The starting design was a 73-residue minibinder, modelled with two helices lying across the strands and adjoining loops of a MaoC family dehydratase from Bacteroidota.

Target sequence: MDKKSIEVGEKYFHQISFSQNDVIKFAELTNDTNPIHLDEEYASKSIFKKTIVPGFLSGAVFSKVFGTLFPGIGTIYLYQEMKFKKPVFVNENYLAEFEVLEIDKIKNRATIYCKLIDLVGTIYIEGKAIVMHPDRIN

Starting binder sequence: GMTESEREVQSNINIIALLAQHLKKLFRELVAVGGKDPELYRELIRKMKGRLRVIKDVAKQTIRVLNRMEEAL

Computed backbone of the complex, before any changes:
Amino acid sequence: MDKKSIEVGEKYFHQISFSQNDVIKFAELTNDTNPIHLDEEYASKSIFKKTIVPGFLSGAVFSKVFGTLFPGIGTIYLYQEMKFKKPVFVNENYLAEFEVLEIDKIKNRATIYCKLIDLVGTIYIEGKAIVMHPDRIN
Amino acid sequence: GMTESEREVQSNINIIALLAQHLKKLFRELVAVGGKDPELYRELIRKMKGRLRVIKDVAKQTIRVLNRMEEAL
């Protein structure tokens, strides 16, 4: 029995880590070959001191969660804003944290606050999405 | 197979377990530092408090999920 309309104030958590192989595959797919993501010598001379995960690769975790987990399969993604506050590094543990801020039951839409944090709560990406799901947002 | 609620509970338990493993390591370091380095001691306390705050949030949501599972009976 599916009783799973999401609710205002409901939270969801997803653990994620990124590998250098993920970064390489993203660069190959998108042709985003910025050496800040791929070249350790170049990155060592930057303000970051090592390679950083591309912002849209790390932010893609929100799409994964919305479309497969919360609200889940059938979610239609209508809007996303993201602020990139801190560099994301490979082989570090992060949490994607979500909170339902508003629900429009007539349009089956939710406004969801989303962030990528480390294990002590430091915010790396902060954003807001609007998603639609006729069965899970009503 | 597990229901969606059961998968969420499992995932949240795994998050709490990871944080607890980190807390154990931080606490050993905190005790080892003791009064020898007050700045490091304070930083270790801050790191532990941060992880405990995340555990608190995850646990609260997990209880909410468990309550919904119980109500469905």
């Amino acid at each position: 029995m599916d009783k799973k309309s999401i609710e205002v104030g409901e939270k969801y958590f997803h653990q994620i880590s990124f590998s250098q192989n993920d970064v390489i595959k993203f660069a190959e797919l998108t042709n985003d070959t910025n050496p800040i993501h791929l070249d350790e010598e170049y990155a060592s001379k930057s303000i970051f001191k090592k390679t950083i995960v591309p912002g849209f690769l790390s932010g893609a975790v929100f799409s994964k969660v919305f479309g497969t987990l919360f609200p889940g399969i059938g979610t239609i993604y209508l809007y996303q804003e993201m602020k990139f506050k801190k560099p994301v590094f490979v082989n570090e543990n992060y949490l994607a944290e979500f909170e339902v801020l508003e629900i429009d039951k007539i349009k089956n839409r939710a406004t969801i606050y989303c962030k990528l944090i480390d294990l002590v709560g430091t915010i790396y990406i902060e954003g807001k999405a609007i998603v639609m799901h006729p069965d899970r947002i009503n | 197979g597990m229901t969606e609620s059961e998968r969420e509970v499992q995932s949240n338990i795994n998050i709490i377990a990871l944080l607890a493993q980190h807390l154990k390591k931080l606490f050993r370091e905190l005790v080892a530092v003791g009064g020898k380095d007050p700045e490091l001691y304070r930083e270790l306390i801050r790191k532990m408090k941060g992880r405990l705050r995340v555990i608190k949030d995850v646990a609260k949501q997990t209880i909410r999920v468990l309550n919904r599972m119980e109500e469905a009976l």

On the binder's first helix, Ile15 rested on target Phe13 and Leu95, while Leu18, Leu19 and His22 gathered around target Leu119. The second helix set Val58 against target Phe13 and ran a line of polar side chains past target Glu7, Glu10 and Lys11. All structures and effects described here came from prediction, and none was confirmed by experiment. Each design was one substitution in the running best, initially the starting design, and was compared with it.

Glu71→Lys left the modelled interface essentially unchanged and was not kept. Neither side chain made a steady contact from this spot on the second helix, so the reversed charge apparently had nothing to act on.

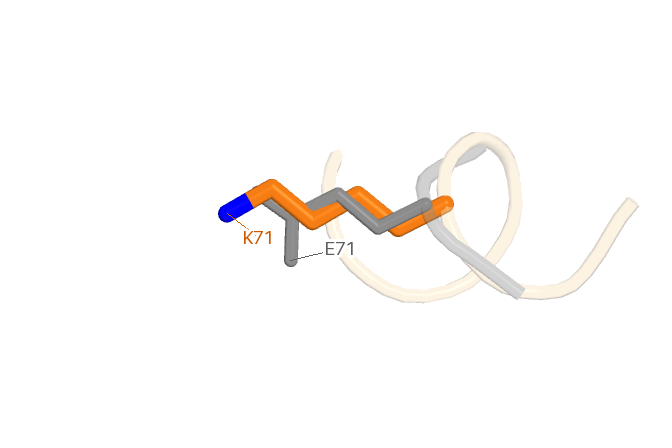
Glu71→Lys, with no target residue near enough to draw; close-ups show the old side chain in gray, the new one in orange and target residues in blue. These views use one predicted model apiece and draw its polar contacts as dashes; the text follows the consensus of the predictions, so the two can differ.

With Glu8→Met, the modelled interface deteriorated. The glutamate, on the first helix, had lain against target Tyr12, and the methionine design could not be placed with confidence. Methionine often suits an aromatic neighbour, so that contact alone did not explain the loss.

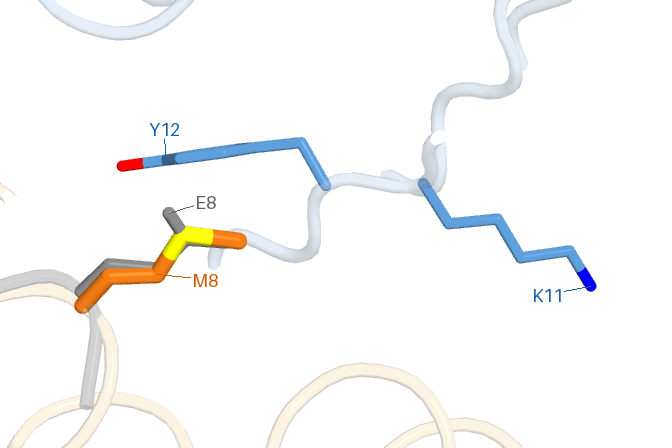
Glu8→Met beside target Lys11 and Tyr12.

Arg64→Tyr made little difference to the modelled interface and was set aside. On the second helix, the arginine had formed a salt bridge with target Glu7, hydrogen-bonded to the backbone of target Gly9 and leaned on target Glu10. Tyrosine still covered Glu10 and offered Glu7 a hydrogen bond, while binder Arg68 switched its salt bridge from Glu10 to Glu7. This acidic edge seemed to accept more than one arrangement of partners.

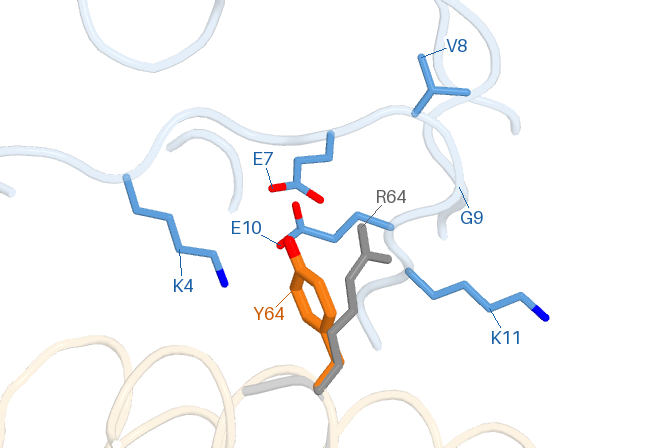
Arg64→Tyr among target Glu7, Gly9, Glu10 and their neighbours.

Leu18→Ile caused the modelled interface to deteriorate. Leucine had packed against target Asn93 and Leu119, whereas the variant had no reliable placement. Isoleucine is just as hydrophobic but branches closer to the backbone, which suggested that shape mattered here.

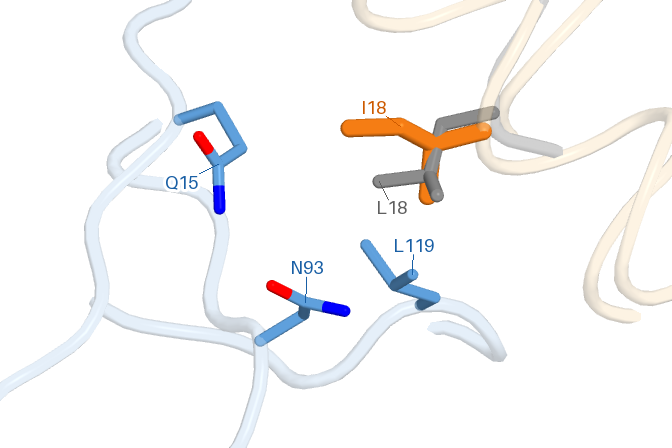
Leu18→Ile with target Gln15, Asn93 and Leu119.

After Arg68→His, the modelled interface stayed about level, and the arginine was retained. Histidine gave up the salt bridge to target Glu10 and touched target Lys4 instead, and binder His22 lost contact with target Leu119. An exposed ion pair competes with water, which may be why this one was dispensable.

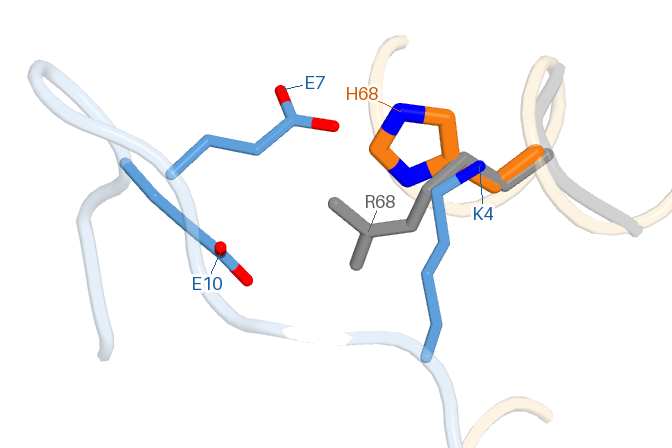
Arg68→His near target Lys4, Glu7 and Glu10.

Val58→Ala made the modelled interface deteriorate sharply. Valine had sat on the ring of target Phe13, and with alanine the binder found no convincing pose. Removing two methyl groups probably left that ring poorly covered.

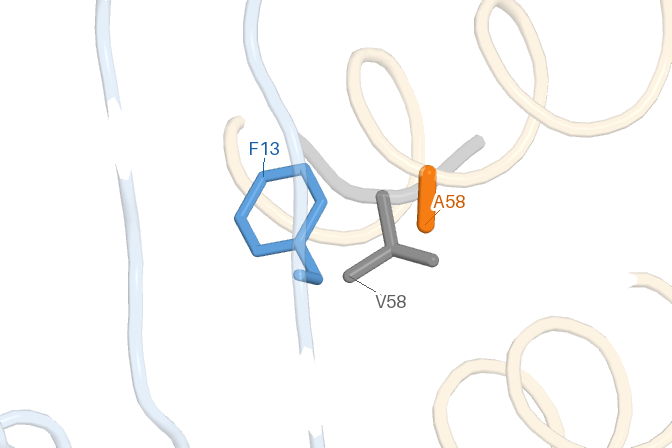
Val58→Ala facing target Phe13.

Under Asp57→Gly, the modelled interface deteriorated severely. The aspartate had paired with target Lys11 and packed on target Phe13, though it also lay near the like charge of target Glu97. The variant's position was uncertain. Glycine removes both contacts and tends to destabilize a helix, and these possible causes could not be separated.

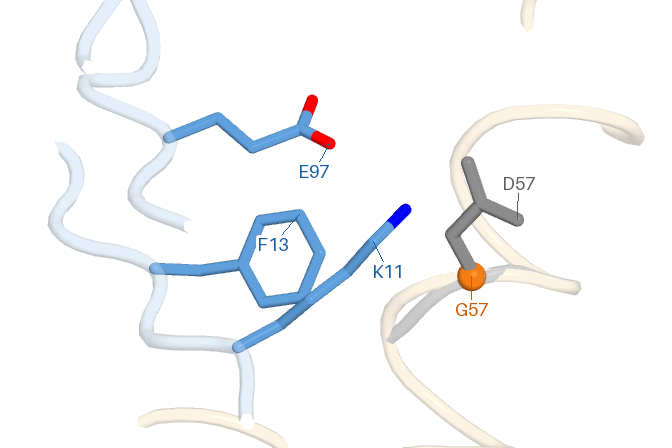
Asp57→Gly with target Lys11, Phe13 and Glu97.

Leu19→His brought a large deterioration in the modelled interface. Leucine had met target Leu119 in a purely nonpolar contact, and no trustworthy pose emerged with histidine. A flat, polar ring was presumably a poor match for that aliphatic surface.

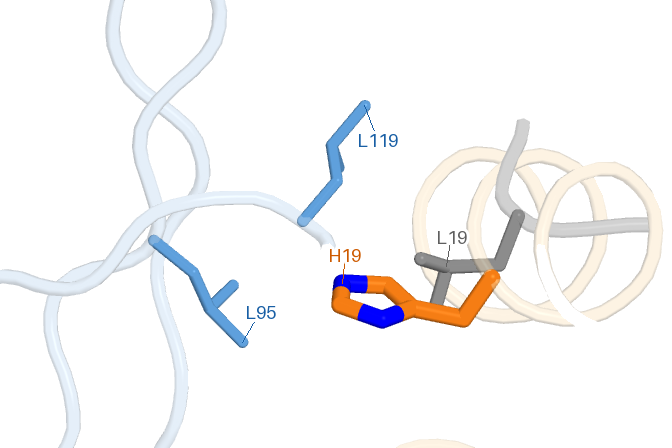
Leu19→His next to target Leu95 and Leu119.

Arg64→Gly led the modelled interface to deteriorate, and the binder could no longer be located confidently. Glycine has nothing with which to reach target Glu7 or Glu10. Since tyrosine had been tolerated, the position appeared to need a substantial, helix-compatible side chain more than a positive charge.

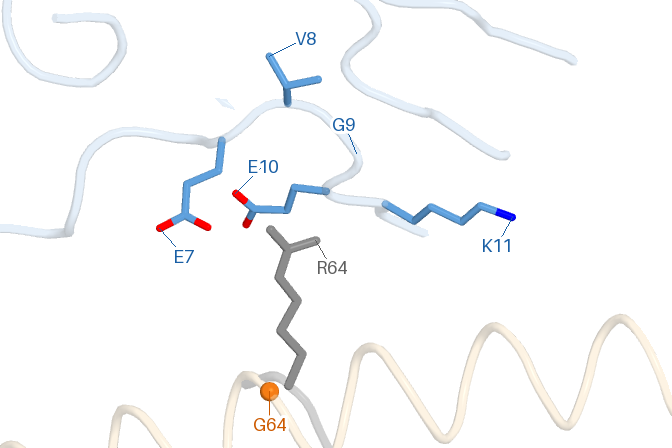
Arg64→Gly opposite the target stretch from Glu7 to Lys11.

With Leu18→Asn, the modelled interface deteriorated. An amide could in principle hydrogen-bond to target Asn93, but it offers target Leu119 little nonpolar surface, and the prediction settled on no firm pose. Together with the isoleucine result, this pointed to a need for both the shape and the hydrophobicity of leucine.

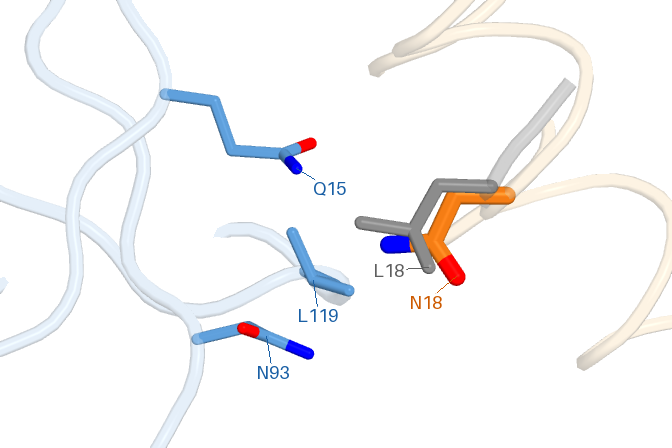
Leu18→Asn alongside target Gln15, Asn93 and Leu119.

Glu4→Asp had no appreciable effect on the modelled interface and was not adopted. Near the start of the first helix, the shorter acid lost the salt bridge to target Arg136, touched target Lys3 and came close to the like charge of target Asp2. Binder Arg64 also lost its contacts with target Glu7 and Glu10. These peripheral pairings seemed to carry little weight.

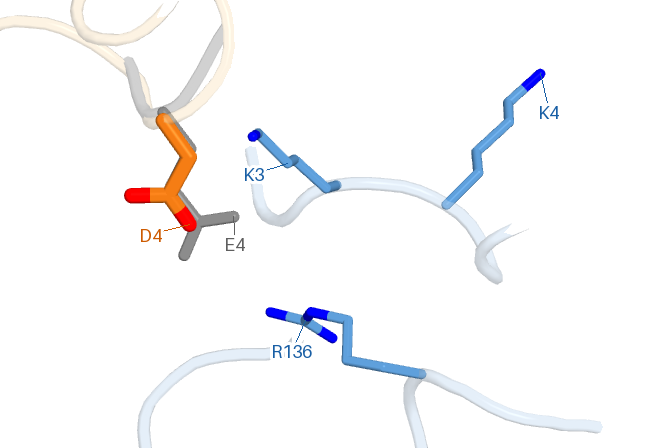
Glu4→Asp with target Lys3, Lys4 and Arg136.

Arg51→Lys improved the modelled interface, and this design became the running best. From the second helix, arginine had lain across target Leu119 and Val120. Lysine touched only Val120, and binder His22 drew away from Leu119. Lost contacts did not account for a gain, though the bulky guanidinium group may have been awkward beside this nonpolar loop.

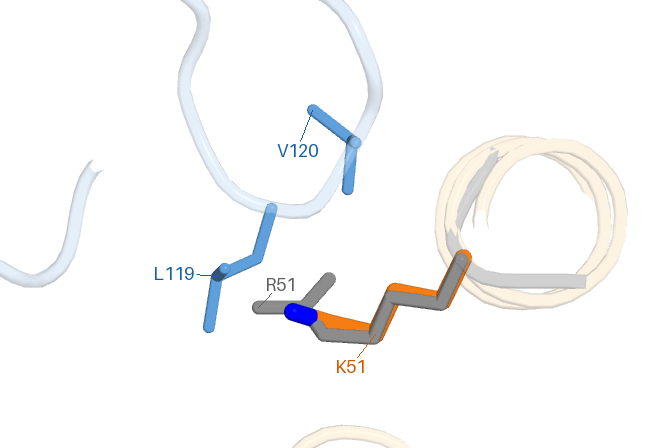
Arg51→Lys at target Leu119 and Val120.

On that background, Ile15→Glu made the modelled interface deteriorate markedly. Isoleucine had nestled among target Phe13, Gln15 and Leu95, and the glutamate design had no dependable pose. Burying a carboxylate on this largely hydrophobic patch would strip it of water without supplying a countercharge, a likely reason for the loss.

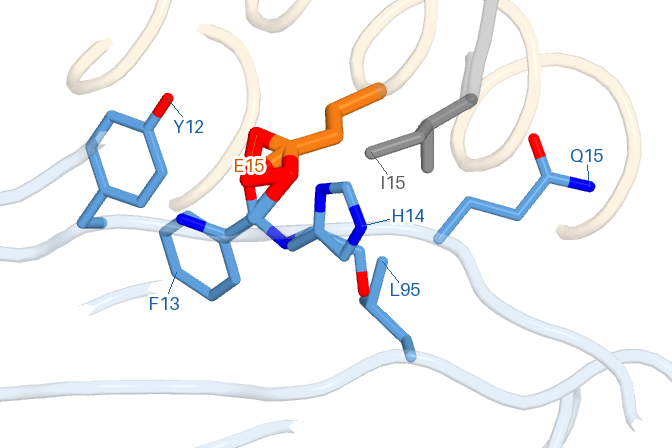
Ile15→Glu over target Phe13, Gln15, Leu95 and nearby residues.

For Val58→His, the modelled interface deteriorated steeply. Histidine might have stacked on target Phe13 where valine had packed, but no credible placement was found. With both the smaller alanine and the larger, polar histidine disfavoured, the site seemed to call for a nonpolar group of about valine's size.

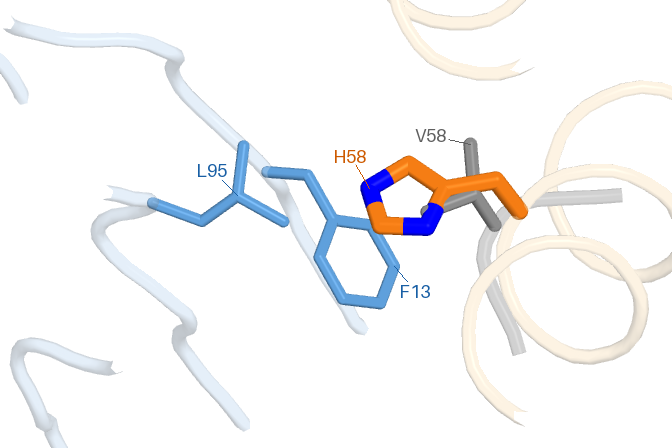
Val58→His laid onto the earlier design's pose, with target Phe13 and Leu95.

Ser5→Tyr left the modelled interface much as it was, so serine stayed. Serine, early in the first helix, had hydrogen-bonded to target Asp2. Tyrosine instead lay on target Lys3 and bonded to the backbone of target Lys4, while binder Glu8 gained a salt bridge to Lys3. One set of exposed contacts appeared simply to replace another.

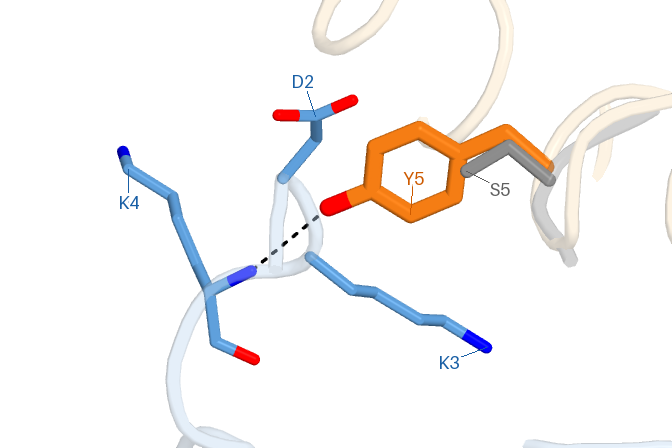
Ser5→Tyr beside target Asp2, Lys3 and Lys4.

With Val54→Ile, the modelled interface improved, and the substitution joined Lys51 in the running best. Valine had touched target Val120, whereas isoleucine, one carbon larger, also reached target Ile117 and Leu119. Binder Lys47 came to rest on Val120 and binder Lys51 hydrogen-bonded to the backbone of Leu119, although binder Leu18 slipped off target Asn93. The extra carbon plausibly filled spare room between the second helix and this hydrophobic cluster.

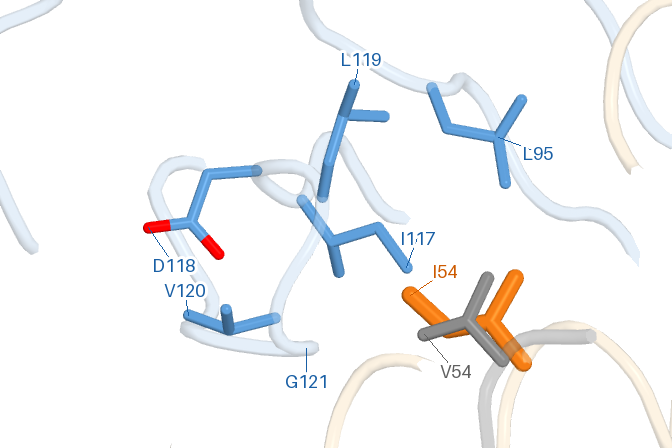
Val54→Ile against target Leu95 and the stretch from Ile117 to Gly121.

Lys51→Ala improved the modelled interface and was carried forward. Alanine only grazed target Leu119 and Val120, giving up the lysine's backbone hydrogen bond and packing. Elsewhere, binder Ile15 gained target His14, and binder Leu18 and His22 regained target Asn93 and Leu119, respectively. Binder Ile54 lost target Leu119, and binder Gln61 lost a contact with target Phe13. Both steps from arginine through lysine to alanine had helped, suggesting that less bulk here let the helices settle more comfortably around the loop.

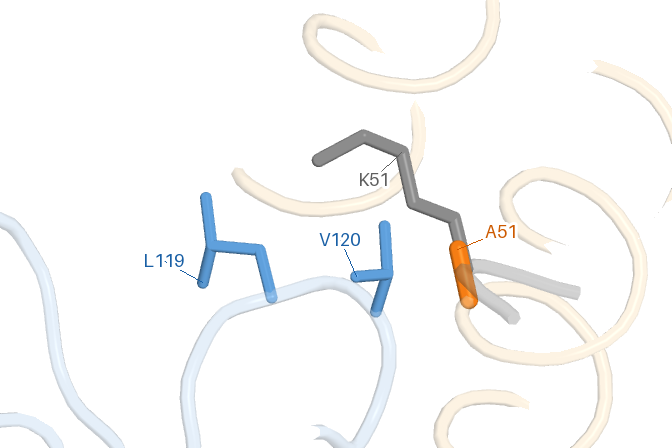
Lys51→Ala by target Leu119 and Val120.

That design, Arg51→Ala/Val54→Ile relative to the start, was the best overall. Its modelled interface was greatly improved over the starting one and was predicted with confidence.

Final binder sequence: GMTESEREVQSNINIIALLAQHLKKLFRELVAVGGKDPELYRELIRKMKGALRIIKDVAKQTIRVLNRMEEAL

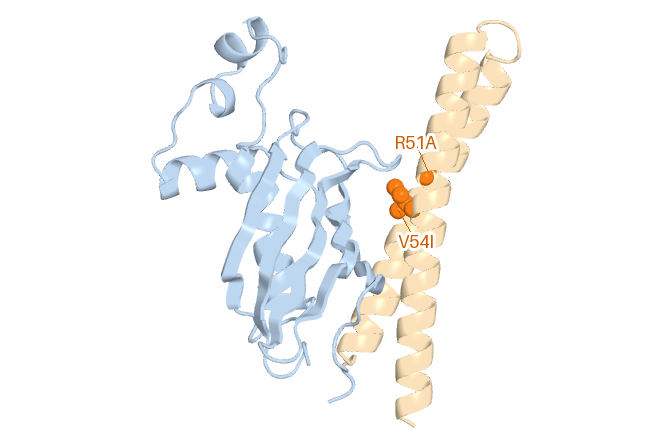
The final complex, with the target in pale blue, the binder in pale orange and the side chains that differ from the start as orange spheres.

For this target, the predictions favor a closely fitted hydrophobic centre. Binder Ile15 and Val58 cover target Phe13, Leu18 and Leu19 hold target Leu119, and Ile54 packs among target Leu95, Ile117 and Val120. These positions appear to want aliphatic side chains of the right size and branching, while position 51 does best with a small one. Around that centre, the predictions favor keeping Asp57 opposite target Lys11, Glu8 against target Tyr12, and a large side chain capable of hydrogen bonding at position 64. Binder positions 4, 5, 68 and 71 each tolerated the substitution tried but gained nothing from it. The changes to avoid are polar or charged groups at 15, 18, 19 or 58, isoleucine at 18, alanine at 58, glycine at 57 or 64, and a long basic side chain at 51.